# Computational redesign of a nanobody against a FeS cluster biogenesis domain-containing protein

The target was a FeS cluster biogenesis domain-containing protein from an unclassified member of the Bacillota, and the sequence used may be only one domain of it. Proteins of this family are associated with the assembly of iron-sulfur clusters. The binder was a nanobody of 124 residues. Every structure, contact and change in binding reported here was calculated, and none was measured.

Target sequence: MRITDNAKIVLQKVMLENERDCLWVGLQETCCGTSISVALAIAAEDDKVIEINGVPVIMQLEAVERADSIEIDEKDGQLFFNDTQAADCANCSH

Starting nanobody sequence: QVQLVESGGGLVQAGGSLKVSCAASGRGFLLPHMAWFRQAPGKEREFVSGIRWDGIARYADSVKGRFTISRDNTKNTVSLQMDSLKPEDTAVYYCAANPDLFNESFEEGGFHYWGQGTQVTVSS

Co-folded model of the target and the binder:
């Protein structure tokens, strides 16, 4: 997983403003199957925290492989991620 | 990893007021989207109100002007102030939350954490 310098600035601001200290990255079930989920969190004593571009991250073991295709970026003050292996989910609302 | 516990439900007469609250515990996620849903006997669960981490709120048309949602991001609590209550507001009220930073939808399928519900009964 990559985090751009612009995304880092926004993430650090949001973490500080909301008293969170890391990203949490895992998998979640959607109507289209399993996807990457990214949350802001507070690291517990037993969490394994890694750093990505100076951002603390709790990476769930099951998410490690899928997260390799993810880049977190910023545009116009909004965080988003680029996913080079994203599945097409055109039928989720049917 | 997150537990939601509702409180504040009860019996109230029509035209009265009640406040329900929801506290999140467990992992300290920022919950970007928190919401209230309700389910009346024999009906499908429906959206009542939702609130973003930045305080932007949404309301179902049936409750606009009567219900006010608020939140405390530091403690991950959300509250729903219900005024001018009607018998048709009688339902189990569920708290819901989604920790996903990038999912901005208030659709029911977007919420991963749900509370046990709290009963609100409005008598005529």
């Amino acid at each position: 997983m990559r985090i751009t310098d612009n995304a880092k600035i926004v993430l650090q601001k949001v973490m500080l403003e909301n008293e969170r200290d890391c990203l949490w990255v895992g998998l979640q079930e959607t109507c289209c199957g399993t996807s990457i989920s990214v949350a802001l969190a507070i690291a517990a004593e037993d969490d394994k925290v890694i750093e990505i571009n100076g951002v603390p991250v709790i990476m769930q073991l099951e998410a490690v492989e899928r997260a390799d295709s993810i880049e977190i970026d910023e545009k116009d003050g909004q965080l988003f991620f680029n996913d080079t292996q994203a599945a097409d989910c055109a039928n989720c609302s049917h | 990893q997150v537990q939601l516990v509702e409180s504040g439900g009860g019996l109230v007469q029509a035209g009265g007021s009640l406040k329900v609250s929801c506290a999140a515990s467990g992992r300290g996620f920022l919950l970007p989207h928190m919401a209230w849903f309700r389910q009346a006997p024999g009906k499908e669960r429906e959206f009542v109100s939702g609130i973003r981490w930045d305080g932007i709120a949404r309301y179902a048309d049936s409750v606009k002007g009567r219900f006010t949602i608020s939140r405390d991001n530091t403690k991950n609590t959300v509250s729903l102030q219900m005024d001018s209550l009607k018998p048709e507001d009688t339902a189990v009220y569920y708290c819901a939350a989604n920790p996903d930073l990038f999912n901005e939808s208030f659709e029911e399928g977007g919420f991963h954490y749900w509370g046990q519900g709290t009963q609100v009964t409005v008598s005529s």

Residues were numbered sequentially along each chain. The modelled site on the target combined a greasy strand surface (Trp24, Val38, Ala39, Leu40, Ala41, Ile72, Leu79, Phe80 and Phe81) with a more polar rim (Asn18, Arg20, Gln28 and Asp47).

The starting nanobody met this site mainly through CDR1 and CDR3. In CDR1, binder Arg27 lay against target Trp24 and formed a salt bridge with target Asp47. The backbones of binder Gly28 and Phe29 hydrogen-bonded to target Arg20, and binder Leu30 paired backbone to backbone with target Leu40. In CDR3, binder Leu101 paired in the same way with target Val38, while binder Phe102 sat among Val38, Ile72, Leu79, Phe80 and Phe81. Binder Asp100 and His112 each hydrogen-bonded to target Gln28. Framework residues Asn73 and Asn76 added hydrogen bonds at target Asn18 and Arg20.

Each design below was compared with the running best, which at first was the starting nanobody.

## 1. p.Phe29Trp

This replacement in CDR1 exchanged one aromatic side chain for a larger one. Phe29 had rested on target Trp24, Ala39 and Ala41, and its backbone had hydrogen-bonded to target Arg20. Computed binding was essentially unchanged, and the running best was kept. The model did not place Trp29 reliably, so its contacts could not be read. Retained aromatic, nonpolar character may explain the level result.

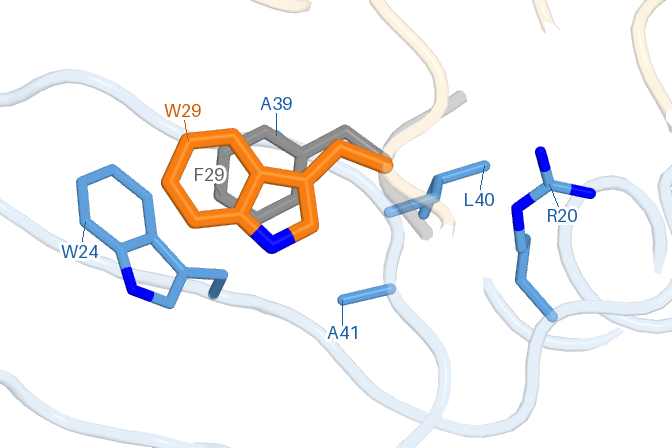
Close-up of p.Phe29Trp with the old side chain in gray, the new one in orange, and target residues Arg20, Trp24, Ala39, Leu40 and Ala41 in blue. Here and below, any dashes link polar atoms that lie close in one sampled model; the text goes by what most predictions agree on, which may be fewer bonds.

## 2. p.Phe29Leu

The same CDR1 position was changed to a smaller, non-aromatic residue, putting at stake the same contacts with target Trp24, Ala39, Ala41 and Arg20. Predicted affinity neither rose nor fell appreciably, and the replacement was not carried forward. Leu29 still covered Trp24 and Ala41, but the contact with Ala39 and the backbone hydrogen bond to Arg20 were gone, as was the hydrogen bond between binder His112 and target Gln28. The remaining nonpolar contact was probably enough to offset these losses.

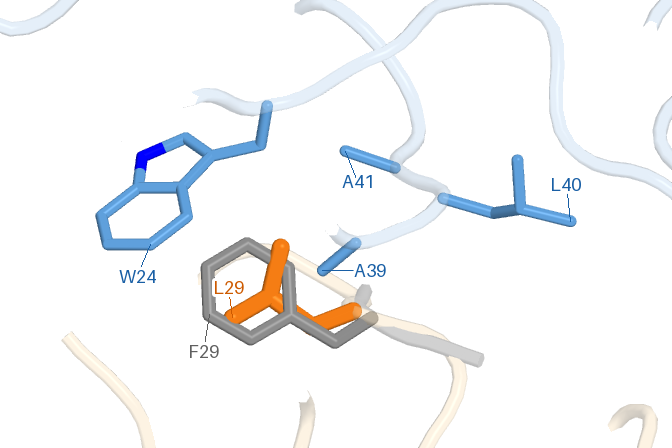
Close-up of p.Phe29Leu beside target residues Trp24, Ala39, Leu40 and Ala41.

## 3. p.Trp53Tyr

Trp53, in CDR2, had only grazed target Asn18 at the edge of the site. Its replacement with tyrosine kept an aromatic ring but added a hydroxyl group. In silico, the design performed on a par with the running best, which stayed as it was. Tyr53 rested against target Val14 in the model. A peripheral contact of this kind likely contributed little with either ring.

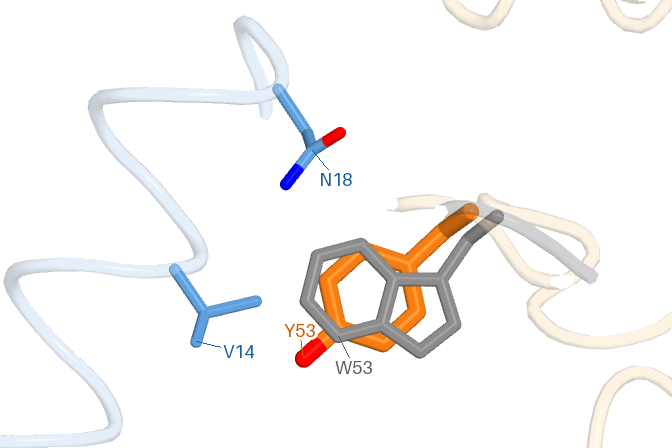
Close-up of p.Trp53Tyr beside target residues Val14 and Asn18.

## 4. p.Arg27Ile

Arg27 had contributed two things from CDR1: cover over target Trp24 and a salt bridge with target Asp47. Isoleucine is nonpolar and carries no charge. The modelled interface deteriorated, and the replacement was dropped. Ile27 had no reliable placement, so any new contacts remained unknown. The likeliest reason was charge, since isoleucine cannot form a salt bridge with Asp47.

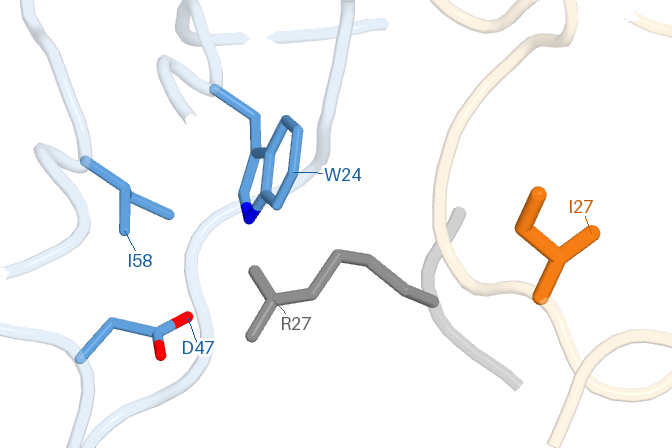
Close-up of p.Arg27Ile beside target residues Trp24, Asp47 and Ile58.

## 5. p.Leu101Val

Leu101, in CDR3, had paired backbone to backbone with target Val38, and its side chain had covered Val38 and Leu40. Valine is also nonpolar but smaller. Computed binding held level, leaving the running best in place. The new side chain was not modelled with confidence. The result was consistent with a position where nonpolar character matters more than exact size.

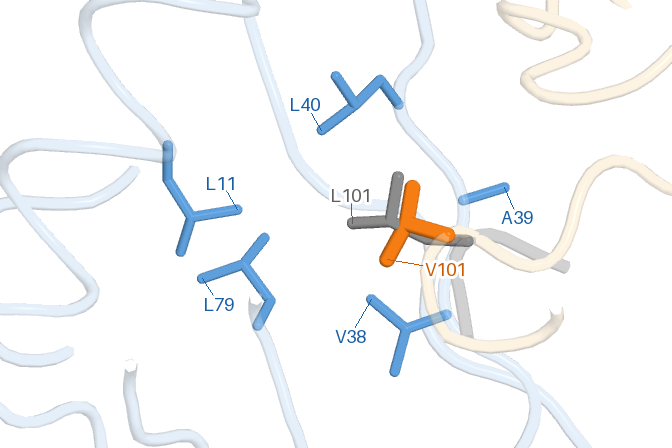
Close-up of p.Leu101Val beside target residues Leu11, Val38, Ala39, Leu40 and Leu79.

## 6. p.Pro99Arg

Pro99, at the start of the CDR3 contact region, had made only slight contact with target Val38 and Ala39. The replacement introduced a long, positively charged side chain. Predicted affinity rose by a large margin, and this design became the running best. Arg99 lay over target Trp24 and Ala39 and hydrogen-bonded to target Ser37, although binder Phe102 lost its contact with target Ile72. The gain probably reflected the greater reach and hydrogen-bonding ability of arginine, neither of which proline's side chain offers.

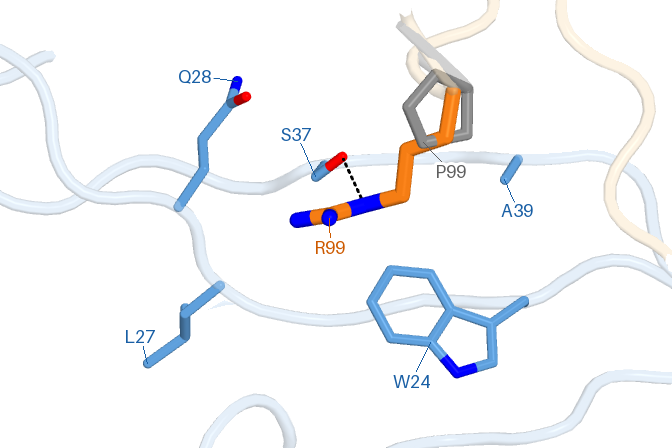
Close-up of p.Pro99Arg beside target residues Trp24, Leu27, Gln28, Ser37 and Ala39.

## 7. p.Arg99His

The newly introduced Arg99, which covered target Trp24 and Ala39 and hydrogen-bonded to Ser37, was exchanged for histidine, a shorter polar residue. This design neither outperformed nor underperformed the running best in silico, so Arg99 was retained. His99 reproduced all of those contacts, while the hydrogen bond from binder Asp100 to target Gln28 disappeared. Histidine is also polar and able to hydrogen-bond, which may be why it served about as well.

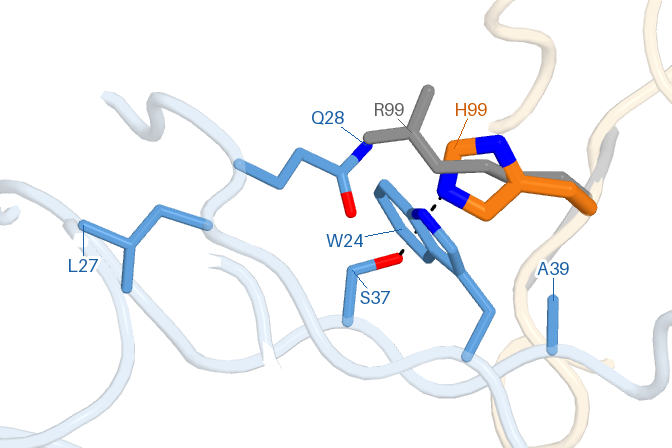
Close-up of p.Arg99His beside target residues Trp24, Leu27, Gln28, Ser37 and Ala39.

## 8. p.Trp53Tyr

The earlier CDR2 replacement was repeated with Arg99 now present. Trp53 still only skirted target Asn18. Computed binding again showed no meaningful change, and Trp53 stayed. Tyr53 sat at the margin of target Val14 and Asn18, and binder Phe102 regained its contact with target Ile72. As before, the light contact at this position probably left little to gain or lose.

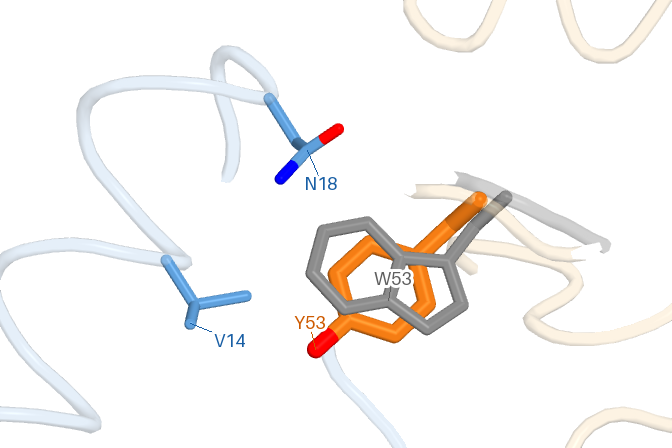
Close-up of p.Trp53Tyr, now with Arg99 present, beside target residues Val14 and Asn18.

## 9. p.His33Arg/p.Arg99Pro

Two replacements were made together. His33, in CDR1, had no lasting contact with the target, while Arg99 covered target Trp24 and Ala39 and hydrogen-bonded to Ser37. Predicted affinity stayed about the same, and neither replacement was adopted. Arg33 found no stable target contact, and Pro99 fell back to slight contact with Val38 and Ala39. Hydrogen bonds to target Arg20 from the backbone of binder Asn73, and to target Gln28 from binder Asp100 and His112, were also lost.

The contacts did not explain this level result. It sat awkwardly with the large predicted gain from p.Pro99Arg; p.His33Arg may have compensated, but the pair could not show that.

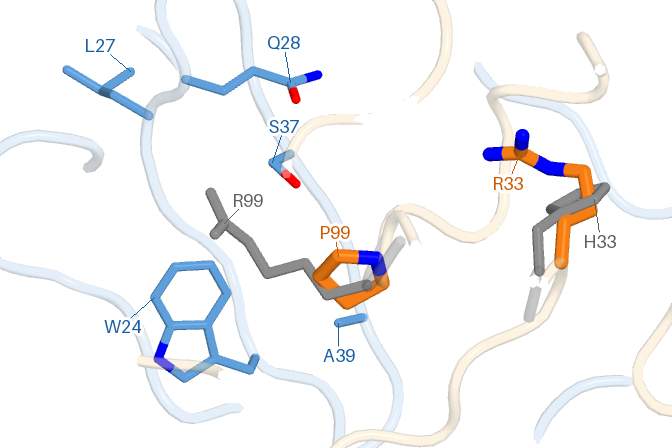
Close-up of p.His33Arg/p.Arg99Pro beside target residues Trp24, Leu27, Gln28, Ser37 and Ala39.

## 10. p.His112Gln

His112, late in CDR3, had hydrogen-bonded to target Gln28. Glutamine is also polar and uncharged, so it could in principle do the same. The modelled interface neither improved nor deteriorated noticeably, and His112 was kept. Gln112 came only loosely near Gln28, without the hydrogen bond. That single polar contact therefore appeared to carry little weight in the prediction.

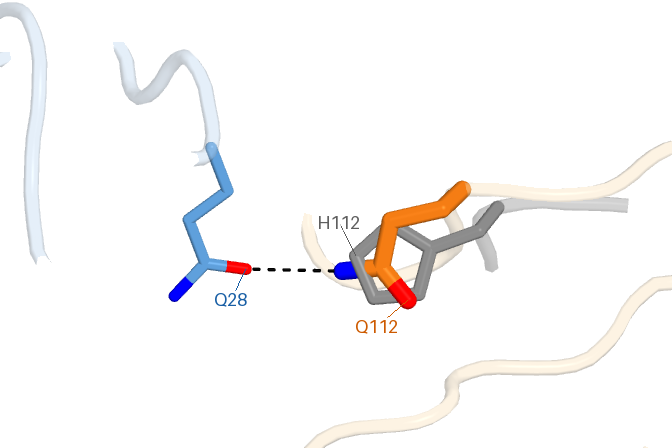
Close-up of p.His112Gln beside target residue Gln28.

## 11. p.Pro32Ala/p.His33Ile

These neighbouring CDR1 replacements removed a proline and a polar ring. Neither Pro32 nor His33 had held a steady contact with the target. The design outperformed the running best in silico and took its place, carrying both replacements forward. Ala32 and Ile33 did not touch the target steadily either. Elsewhere, binder Phe102 regained target Ile72, while binder His112 lost its hydrogen bond to Gln28. Direct contacts did not account for the gain, and the two replacements could not be credited separately.

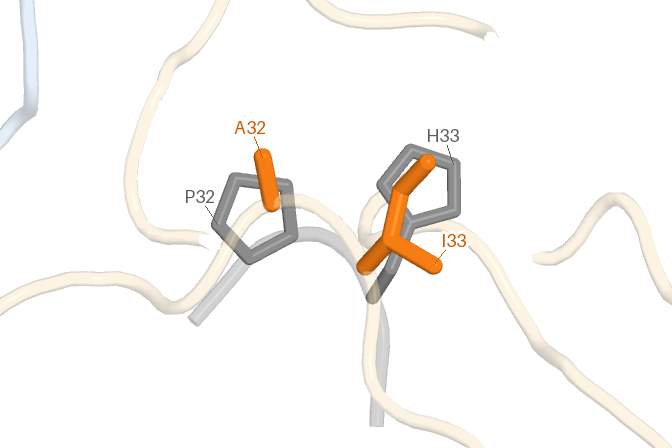
Close-up of p.Pro32Ala/p.His33Ile, with no target residue close enough to be drawn.

## 12. p.Leu101Lys

Leu101 still paired backbone to backbone with target Val38, and its side chain covered target Leu40. Lysine placed a positive charge there. Computed binding went down, so Leu101 was restored. Lys101 kept the backbone pairing but lost the contact with Leu40. Binder Arg27 regained contact with target Trp24, and His112 its hydrogen bond to Gln28, yet neither rescued the design. A charged side chain was probably poorly suited to this nonpolar surface, whereas valine, also nonpolar, had been tolerated.

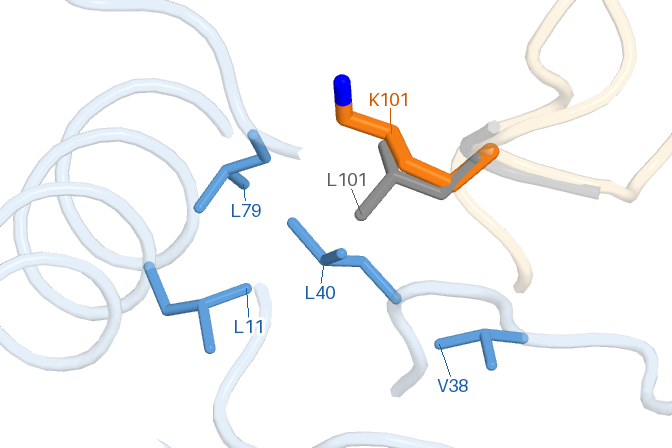
Close-up of p.Leu101Lys beside target residues Leu11, Val38, Leu40 and Leu79.

## 13. p.Asp100Arg

Asp100, in the middle of CDR3, hydrogen-bonded to target Gln28. The replacement reversed its charge. Predicted affinity fell sharply, and Asp100 was kept. Arg100 lay against Gln28 without the hydrogen bond. Losing that bond was unlikely to be the whole cause, because p.Arg99His had lost it at no predicted cost. The reversed charge, next to the already positive Arg99, was a more plausible reason.

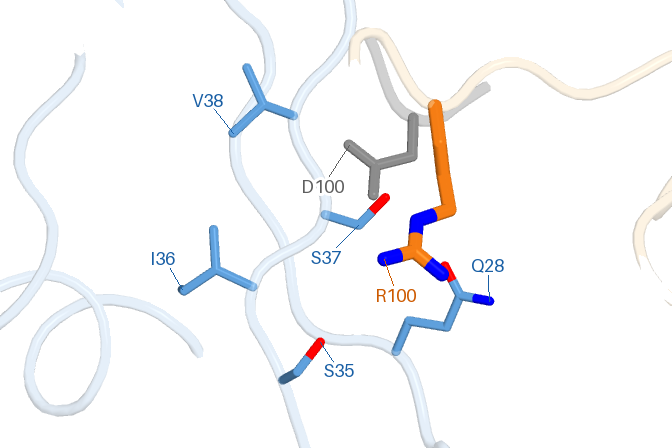
Close-up of p.Asp100Arg beside target residues Gln28, Ser35, Ile36, Ser37 and Val38.

## 14. p.Phe111Met

Phe111, near the end of CDR3, had no steady contact with the target. Methionine is nonpolar too, but not aromatic. The modelled interface improved, and this design became the running best. Met111 did not reach the target either, though binder His112 regained its hydrogen bond to target Gln28. Since p.His112Gln had lost that bond without a predicted penalty, the contacts left the gain largely unexplained.

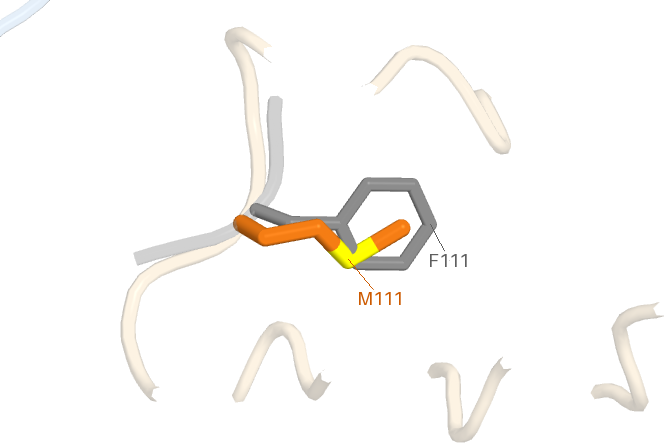
Close-up of p.Phe111Met, with no target residue close enough to be drawn.

## 15. p.Phe102Trp

Phe102 was the most buried-looking contact in CDR3, touching target Val38, Ile72, Leu79, Phe80 and Phe81. Tryptophan offered a larger aromatic side chain. The design underperformed the running best in silico and was set aside. Trp102 kept Val38, Ile72 and Phe81 but lost Leu79 and Phe80. Binder Asp100 gained contact and a hydrogen bond with target Ser37, and binder Leu101 reached Leu79, without making up the difference. The added size of tryptophan probably suited this cluster less well.

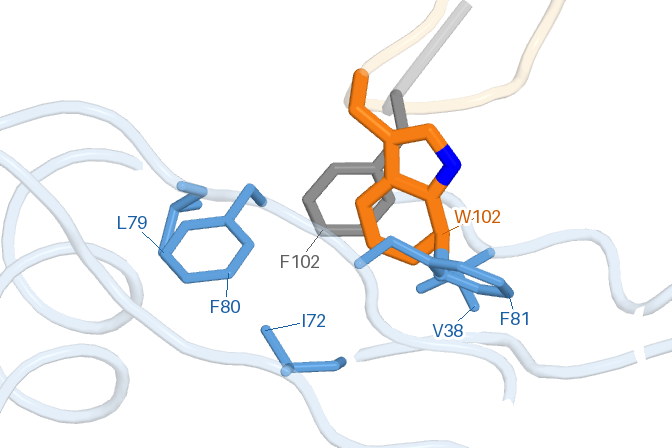
Close-up of p.Phe102Trp beside target residues Val38, Ile72, Leu79, Phe80 and Phe81.

## 16. p.Asp100Tyr/p.Leu101Arg

Two adjacent CDR3 residues were replaced at once. Asp100 had hydrogen-bonded to target Gln28, while Leu101 had paired with the backbone of target Val38 and covered Leu40. Computed binding dropped heavily, and both original residues were retained. Neither new side chain was placed reliably. A positive charge at position 101 was a plausible contributor, in line with p.Leu101Lys, but the share due to p.Asp100Tyr remained unknown.

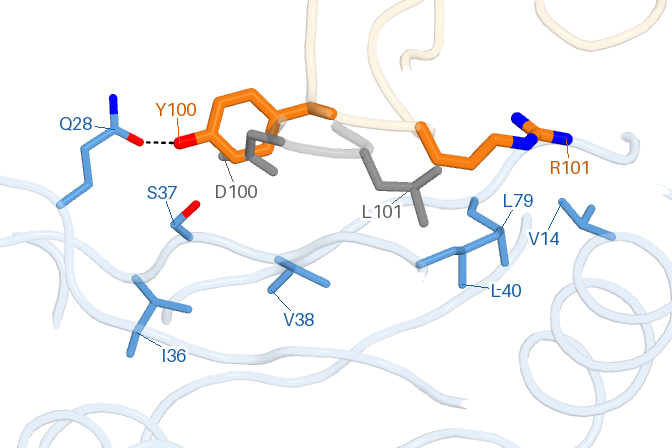
Close-up of p.Asp100Tyr/p.Leu101Arg beside target residues Val14, Gln28, Ile36, Ser37, Val38, Leu40 and Leu79.

## 17. p.Leu30Tyr/p.Asp100Tyr

This design joined a CDR1 replacement to one in CDR3. Leu30 had covered target Asn18, Arg20 and Leu40 and paired backbone to backbone with Leu40; Asp100 had hydrogen-bonded to Gln28. The predicted loss of affinity was again large, and neither replacement was kept. Both tyrosines lacked a dependable placement. Tyrosine removes the negative charge of Asp100 and adds bulk and polarity at Leu30, but the pair did not reveal which change mattered more.

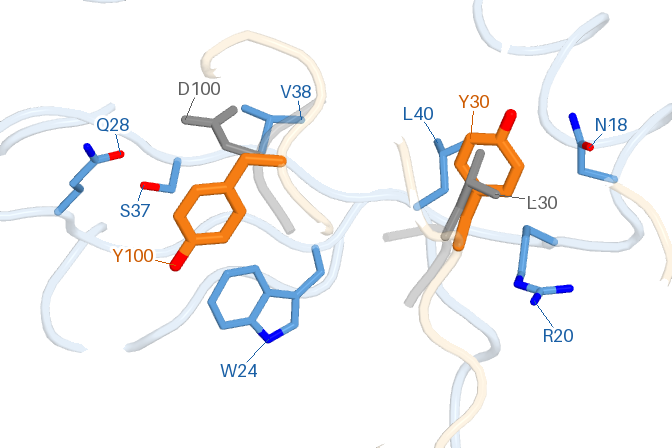
Close-up of p.Leu30Tyr/p.Asp100Tyr beside target residues Asn18, Arg20, Trp24, Gln28, Ser37, Val38 and Leu40.

## 18. p.Trp53Tyr

The CDR2 replacement was examined once more, in the latest running best. Here Trp53 rested against target Val14. Computed binding stayed level, and Trp53 remained. Tyr53 made the same contact with Val14, so one aromatic ring probably substituted adequately for the other.

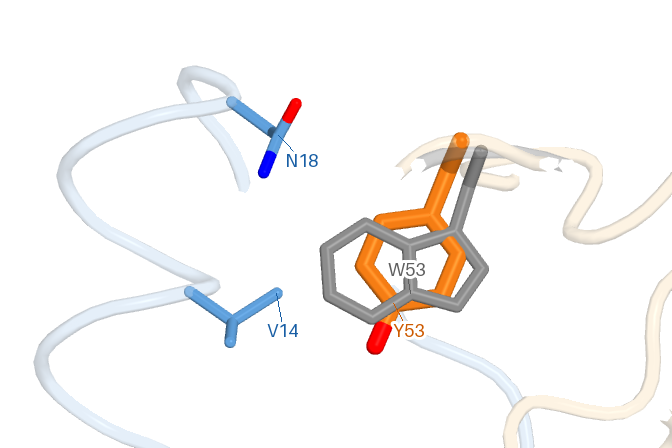
Close-up of p.Trp53Tyr in the latest running best, beside target residues Val14 and Asn18.

## Overall best design

The overall best was design 14, which combined p.Pro32Ala, p.His33Ile, p.Pro99Arg and p.Phe111Met. Its predicted affinity was far above that of the starting nanobody.

Final nanobody sequence: QVQLVESGGGLVQAGGSLKVSCAASGRGFLLAIMAWFRQAPGKEREFVSGIRWDGIARYADSVKGRFTISRDNTKNTVSLQMDSLKPEDTAVYYCAANRDLFNESFEEGGMHYWGQGTQVTVSS

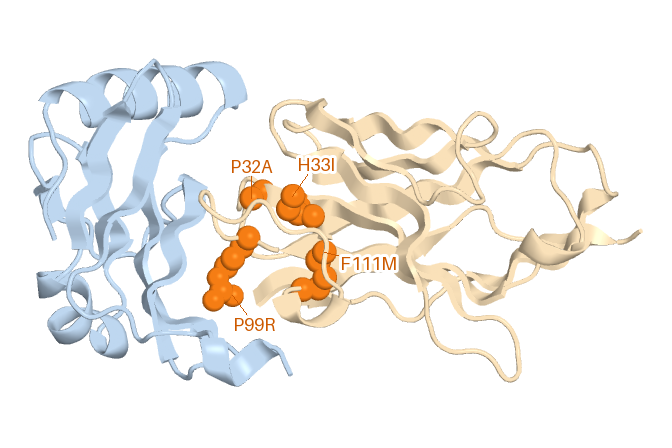
The whole final complex, with the target in pale blue, the binder in pale orange, and the side chains that differ from the start as orange spheres.

## What this target wants from a binder

The predictions favored a nonpolar CDR3 core bordered by well-placed polar and charged groups. At binder position 102, phenylalanine suited the target cluster of Val38, Ile72, Leu79, Phe80 and Phe81 better than the larger tryptophan. At position 101, a nonpolar side chain was favored: leucine and valine ranked alike, whereas lysine was worse.

Around this core, charge mattered. Arginine at position 27 was favored over isoleucine, probably because it could pair with target Asp47. Aspartate was the safest choice at position 100, where arginine was strongly disfavored; tyrosine appeared only in two poor pairs and was never judged alone. At position 99, arginine gave a large predicted gain over proline and histidine matched it, both covering Trp24 and Ala39 and hydrogen-bonding to Ser37. The level result when proline returned alongside p.His33Arg left some doubt about the size of that benefit.

Other positions were more forgiving. Position 29 accepted phenylalanine, tryptophan or leucine, position 53 accepted either tryptophan or tyrosine, and position 112 did not depend on its hydrogen bond to Gln28. Leucine at position 30 was best left in place, though its only replacement was tested together with another. Finally, p.Pro32Ala/p.His33Ile and p.Phe111Met brought predicted gains without touching the target, so residues behind the interface deserved attention even where contacts could not explain their effect. The changes to avoid were a positive charge at position 100 or 101, the loss of the charge at position 27, and extra bulk at position 102.